The target was a bacterial BPSL0067 family protein: MRGCVPPDAQTDVSSEHWAIIHMPGRNRKRYPANCVQIVATEKEARAGAKPAQRLFPAKVLGPSKSSEGQIIYYLVEWIASS

The starting design was a 65-residue helical minibinder: MSEALVREIARRAKERMKAKGLNDVDDFHDEAFAVKGKMAPGMSDMEFDDILSPIADEVEAELAS

Predicted complex (target, then binder):
């Protein structure tokens, strides 16, 4: 069984993505889509790491909708510096 | 960029949390972006979030007390 997709109230298919997240302060579980830049590879996400501009590389899950109908991504994990 | 506008948005977000019985600063952010979409659709989400961040710290502290 491949591609398990939750059948609940969400109508969009959600998947994991490499991303660059604008995080101006405290770590959060959810980020608005306009604060998340999806990239194709982990290397691109790491290259986008610019802490002075509050941009951090991550893996995210989405797109999803918040209870208010906004498009968001859930944080899966931050990409650590190697 | 208007700190006063963002503070008014944050005040309304807190009122929405109280009305819904929500207690988490992540819920504050969700409510604040919903209000921002109505009151300041022309402000970028990144600029809004930059201004909101220290206000969210205040809210988190209030919720913890």
């Amino acid at each position: 069984m491949r591609g398990c997709v939750p059948p609940d109230a969400q109508t969009d298919v959600s998947s994991e993505h490499w991303a660059i997240i604008h995080m101006p302060g405290r770590n959060r579980k959810r980020y608005p889509a306009n604060c998340v830049q999806i990239v194709a590879t982990e290397k691109e996400a790491r290259a986008g790491a610019k802490p002075a501009q509050r941009l951090f590389p991550a893996k995210v899950l989405g797109p999803s909708k918040s209870s208010e109908g906004q498009i968001i991504y859930y944080l899966v994990e931050w990409i650590a510096s190697s | 960029m208007s700190e006063a506008l963002v503070r008014e948005i944050a005040r309304r977000a807190k009122e929405r949390m109280k009305a819904k019985g929500l207690n988490d600063v992540d819920d504050f952010h969700d409510e604040a972006f919903a209000v921002k979409g109505k009151m300041a659709p022309g402000m970028s989400d990144m600029e809004f979030d930059d201004i909101l961040s220290p206000i969210a710290d205040e809210v988190e502290a209030e919720l913890a007390s």

The site centred on a basic stretch of the target, R26, R28, K29 and R30, together with H22, P24, P32, N34, C35 and a patch around the acidic E68. The binder met it mainly with helices 2 and 3, both rich in carboxylates, while R16 and K20 on helix 1 paired with target E68. Every structure here was computed, and every statement about binding rests on a prediction for the interface rather than a measurement.

The first mutant combined K20R and F33W. Binder K20 had formed a salt bridge with target E68, and F33, on helix 2, had rested against target P32. Computed binding went down, so the start remained the working design. Neither new side chain held a steady contact, the pose shifted, and binder R16 also lost target E68. The larger residues may have fitted poorly, though their effects could not be separated.

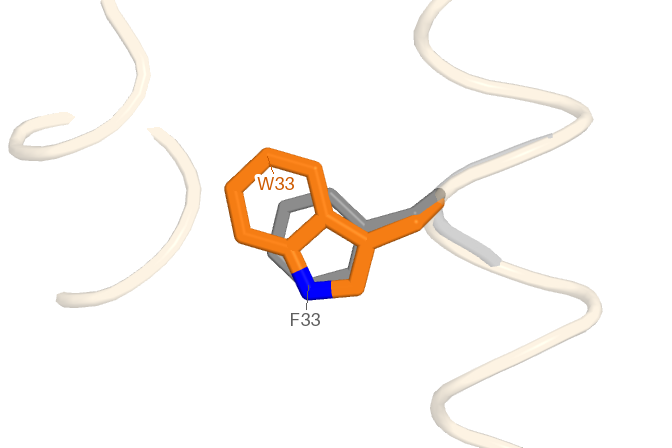
F33W, with the old binder laid onto the new pose, the old side chain gray and the new one orange; target residues, blue in close-ups, are too distant to appear here. Here and below, any dashes link polar atoms that lie close in one sampled model; the discussion ignores those that don't recur across predictions.

Next came V25I and E31H on helix 2. V25 had no steady partner, while E31 sat close to the like charge of target E68. The pair was predicted to strengthen binding and entered the working design. H31 touched and hydrogen-bonded to target E68, and binder D26 gained a hydrogen bond to the backbone of target R30. Trading repulsion for a hydrogen bond was the likely benefit, although I25, still without a partner, may have helped indirectly.

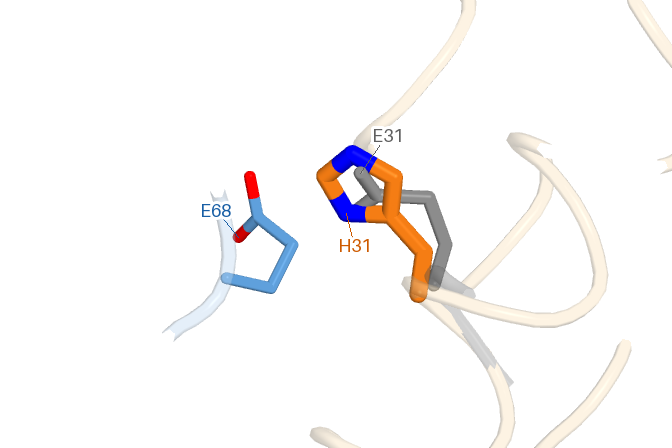
E31H beside target E68.

S53A changed a helix 3 serine that lay against target P24. Predicted binding improved, and the alanine was kept. It preserved the proline contact, and binder D57 now reached target R26. Alanine favors a helix, and its methyl group probably suited the nonpolar ring better than a hydroxyl had.

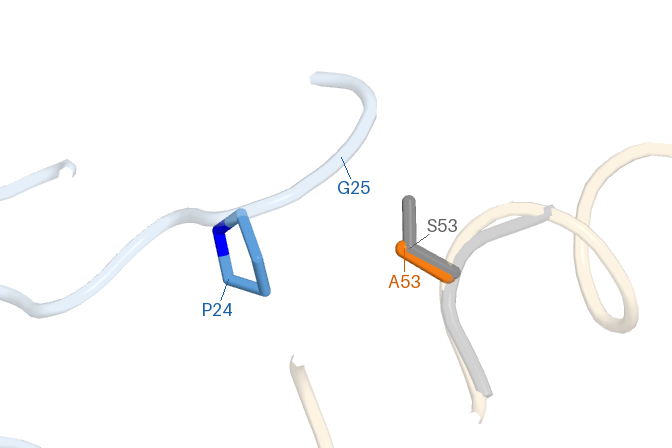
S53A with target P24 and G25.

D24E lengthened a loop residue that was salt-bridged to target K29, and E47D shortened a helix 3 residue with no steady contact. Computed binding went up, and both joined the working design. E24 kept the salt bridge, D47 stayed out of contact, and a hydrogen bond from the backbone of binder D26 to target R30 disappeared. These contacts did not explain the gain.

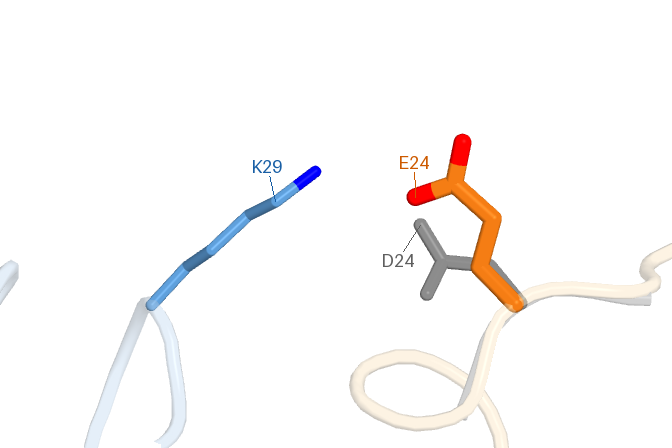
D24E beside target K29.

D26R reversed a charge on helix 2, where the aspartate had nestled against target R28, K29 and R30 and hydrogen-bonded to the backbone of the latter two. Predicted binding fell sharply, and the mutant was dropped. It could not be placed reliably on the target. Arginine cannot accept hydrogen bonds from backbone amides, and its charge was presumably unwelcome among these basic residues.

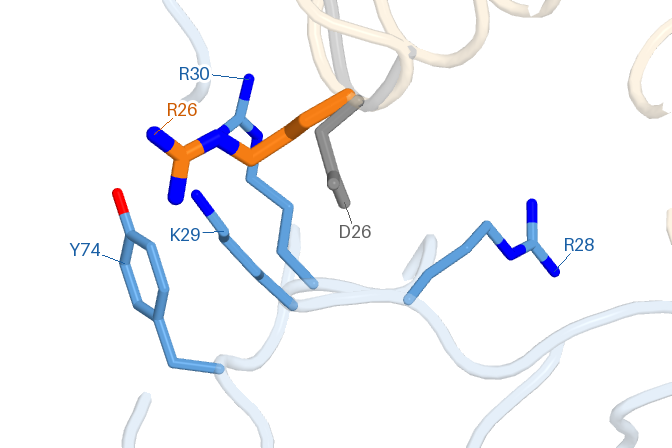
D26R laid onto the earlier design's pose, with target R28, K29, R30 and Y74.

H29V and D49N altered two partners of target R28: H29 on helix 2 had hydrogen-bonded to it, and D49 on helix 3 had salt-bridged to it while touching target P24. Together they were predicted to weaken binding greatly and were not kept. V29 only grazed the arginine, and N49 turned to target H22 and C35 while staying on P24. Binder E60 also lost its salt bridge to target R26. The new contacts apparently could not replace the hold on these arginines.

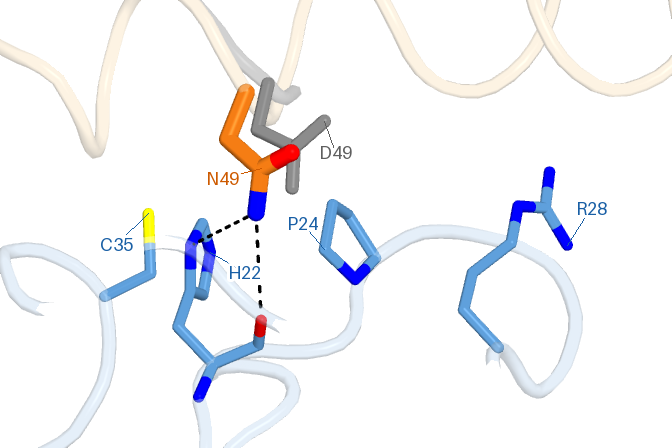
D49N among target H22, P24, R28 and C35.

D27L replaced a helix 2 aspartate that paired with target R30. Computed binding was reduced, so the aspartate stayed. Leucine merely brushed target R30 and S67, and binder D26 lost its hydrogen bond to the R30 backbone. The salt bridge may therefore have both attracted the target and steadied the neighboring contact.

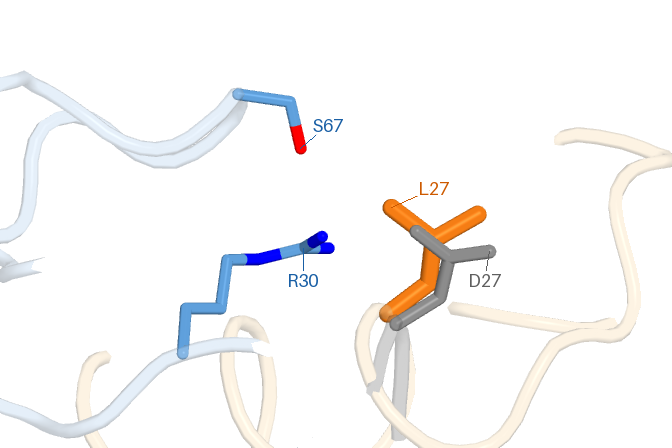
D27L with target R30 and S67.

Another mutant carried E24L and D30N. E24 had paired with target K29, and D30, on helix 2, had paired with target R30 and touched S66. A large drop in predicted binding ruled it out. L24 found no steady partner, N30 hydrogen-bonded to target S66 and S67, and binder K20 lost its bridge to target E68. Neutral hydrogen bonds seemed a poor exchange for the charge pairs, though neither substitution was tested alone.

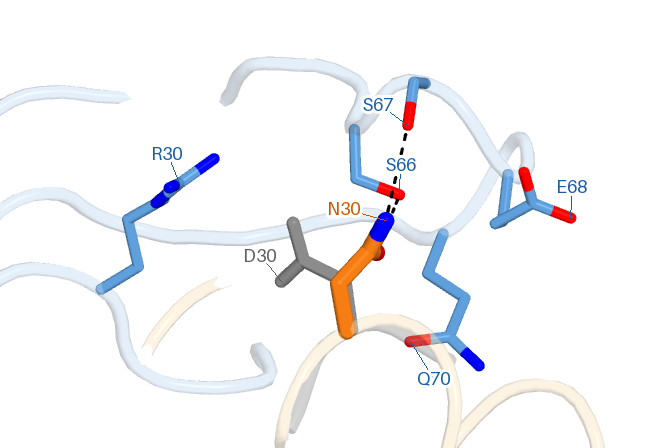
D30N with target R30, S66, S67, E68 and Q70.

D26V was then combined with D49N, changing the aspartates that held the backbone of target K29 and R30 and the side chain of target R28, respectively. Computed binding went far down, and the working design stood. No dependable pose emerged. Valine's side chain cannot hydrogen-bond and asparagine carries no charge, so either loss could have contributed.

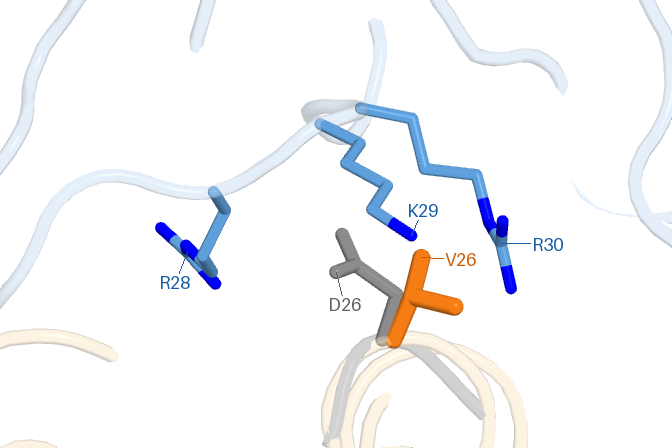
D26V laid onto the earlier design's pose, beside target R28, K29 and R30.

D26I changed only the aspartate lying along target R28 to R30. It was predicted to weaken binding severely and was discarded. Isoleucine still touched target R30, but the backbone hydrogen bonds were gone, as was the salt bridge from binder D27. Nonpolar bulk appeared unable to stand in for a polar anchor.

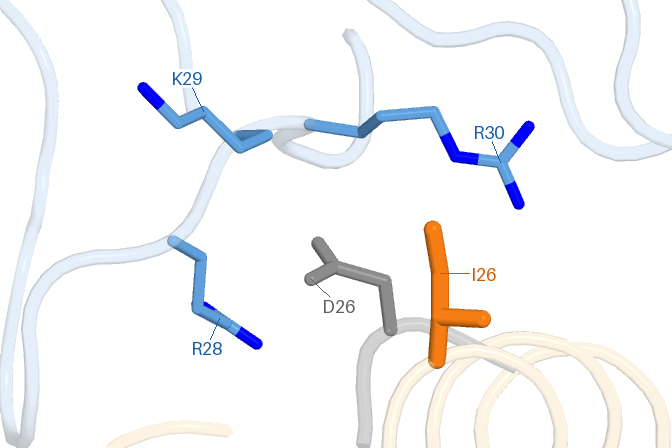
D26I with target R28, K29 and R30.

D26N put an amide at that same backbone-binding position, and the accompanying M46D replaced a helix 3 methionine that leaned on target H22 and C35. Predicted binding was greatly reduced, and neither was retained. The pose was too uncertain to read. Losing the charge at binder position 26 may have hurt, as may putting a carboxylate where methionine had packed, so asparagine alone could not be judged.

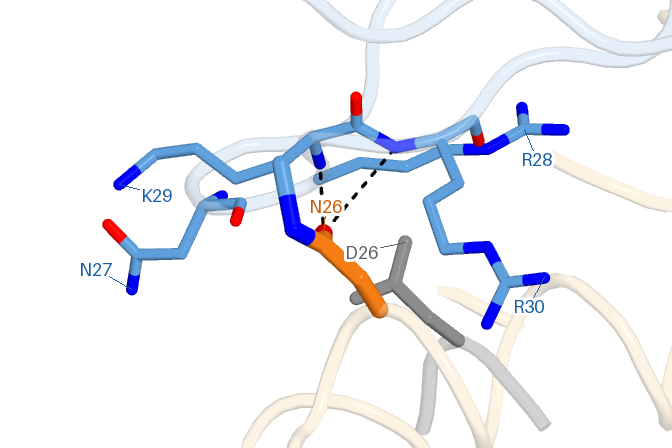
D26N with target N27, R28, K29 and R30.

On helix 3, D50Y and A53L replaced a hydrogen-bond partner of target H22 and the alanine against target P24. Computed binding dropped steeply, leaving the working design as it was. Both new side chains settled on target M23 instead, and binder D57 no longer lay against target R26. The added bulk plausibly kept the helix from seating closely on the loop.

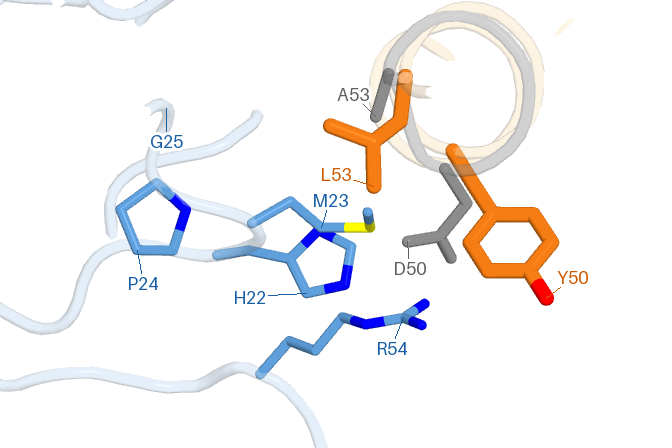
D50Y and A53L with target H22, M23, P24, G25 and R54.

A34E changed a helix 2 alanine that touched target Q70. The substitution was predicted to weaken binding and was set aside. Glutamate gained a hydrogen bond to Q70 but also pressed against target E68, where repulsion probably outweighed the new bond.

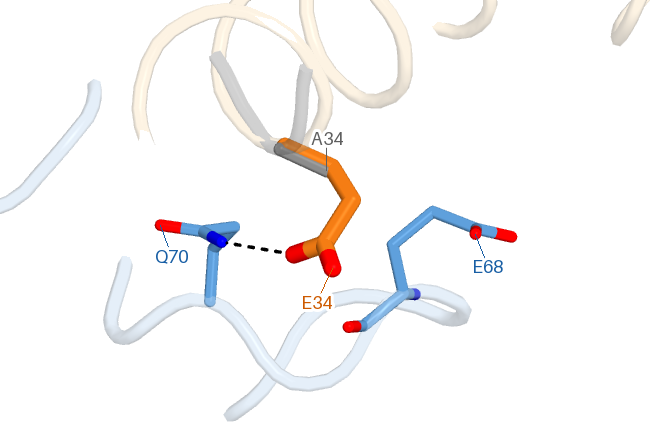
A34E beside target E68 and Q70.

H29Y and A53H enlarged the histidine bonded to target R28 and the alanine on target P24. Predicted binding was much reduced, and both were dropped. Y29 lay against target R26 and R28 without the hydrogen bond, H53 touched target P24 and G25, and binder D57 again lost its packing with R26. The missing bond, crowding at binder position 53, or both could have been responsible.

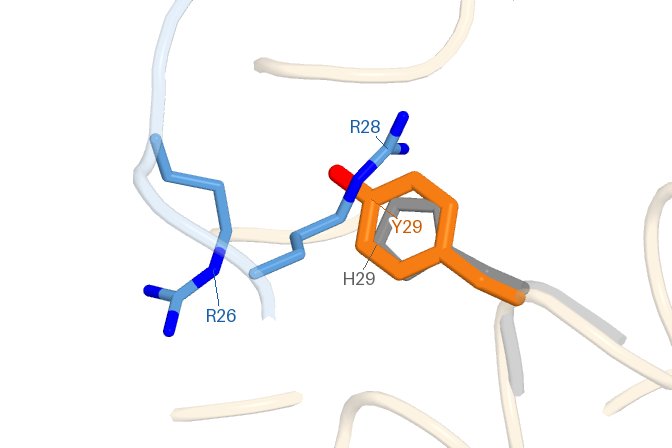
H29Y with target R26 and R28.

D26S put a small polar residue in place of the aspartate bonded to the backbone of target K29 and R30. Computed binding went down, though less than with arginine or isoleucine, and the aspartate was retained. Serine made only glancing contact with target R30. It was probably easier to accommodate, but lacked the reach and charge of aspartate.

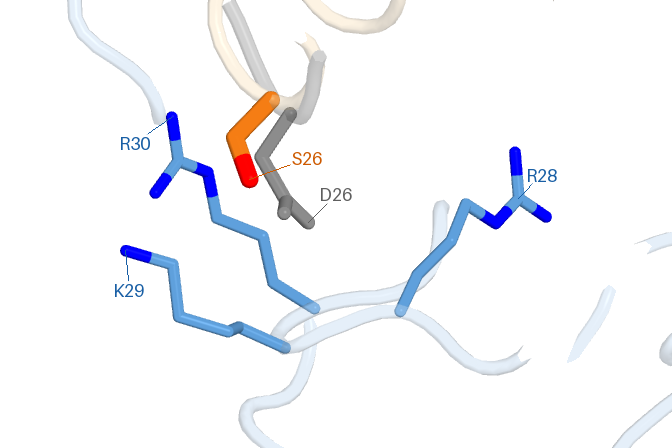
D26S with target R28, K29 and R30.

D45N and A53M changed the helix 3 residues that hydrogen-bonded to target N34 and touched target P24, respectively. The pair brought a large loss of predicted binding and was not adopted. With no reliable pose, contacts could offer no explanation. Every mutant that enlarged binder A53 fared badly, which suggested limited room, but each also carried a second substitution.

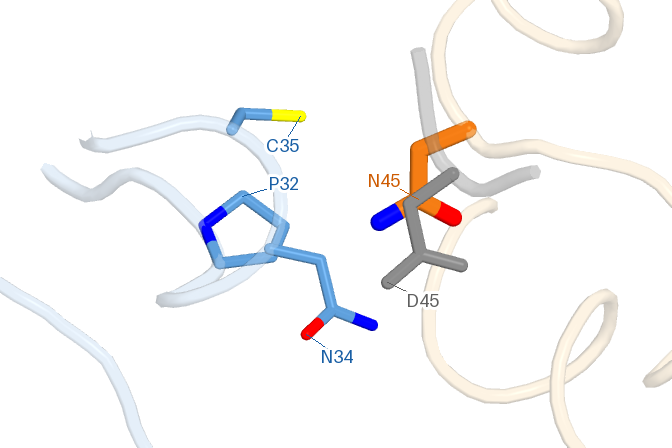
D45N with target P32, N34 and C35.

The best design overall carried D24E, V25I, E31H, E47D and S53A. Its interface was modelled with confidence, and its predicted binding was greatly improved over the start.

Its sequence was: MSEALVREIARRAKERMKAKGLNEIDDFHDHAFAVKGKMAPGMSDMDFDDILAPIADEVEAELAS

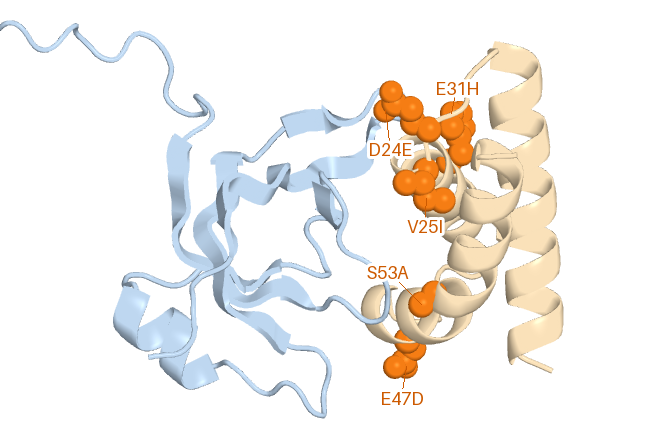
The final complex, with the target pale blue, the binder pale orange and the side chains that differ from the start as orange spheres.

The predictions favored a binder that presented acids to the target's basic stretch. Single substitutions made the clearest case for binder D26, against the backbone of target K29 and R30, and D27, paired with R30. Double mutants also supported acids at binder positions 24, 30 and 49 and a hydrogen-bonding histidine at 29, while D57 and E60 met target R26 in the model. Around target E68 the preference reversed: binder R16 and K20 supplied positive charge and H31 a hydrogen bond. Elsewhere, the favored binder kept a small alanine at 53 against target P24, nonpolar F33 and M46 against target P32 and C35, and D45 and D50 bonded to target N34 and H22. The predictions argued against acids at binder positions 31 and 34, against neutralizing or reversing the charges facing the basic stretch, and, more tentatively, against bulk at position 53.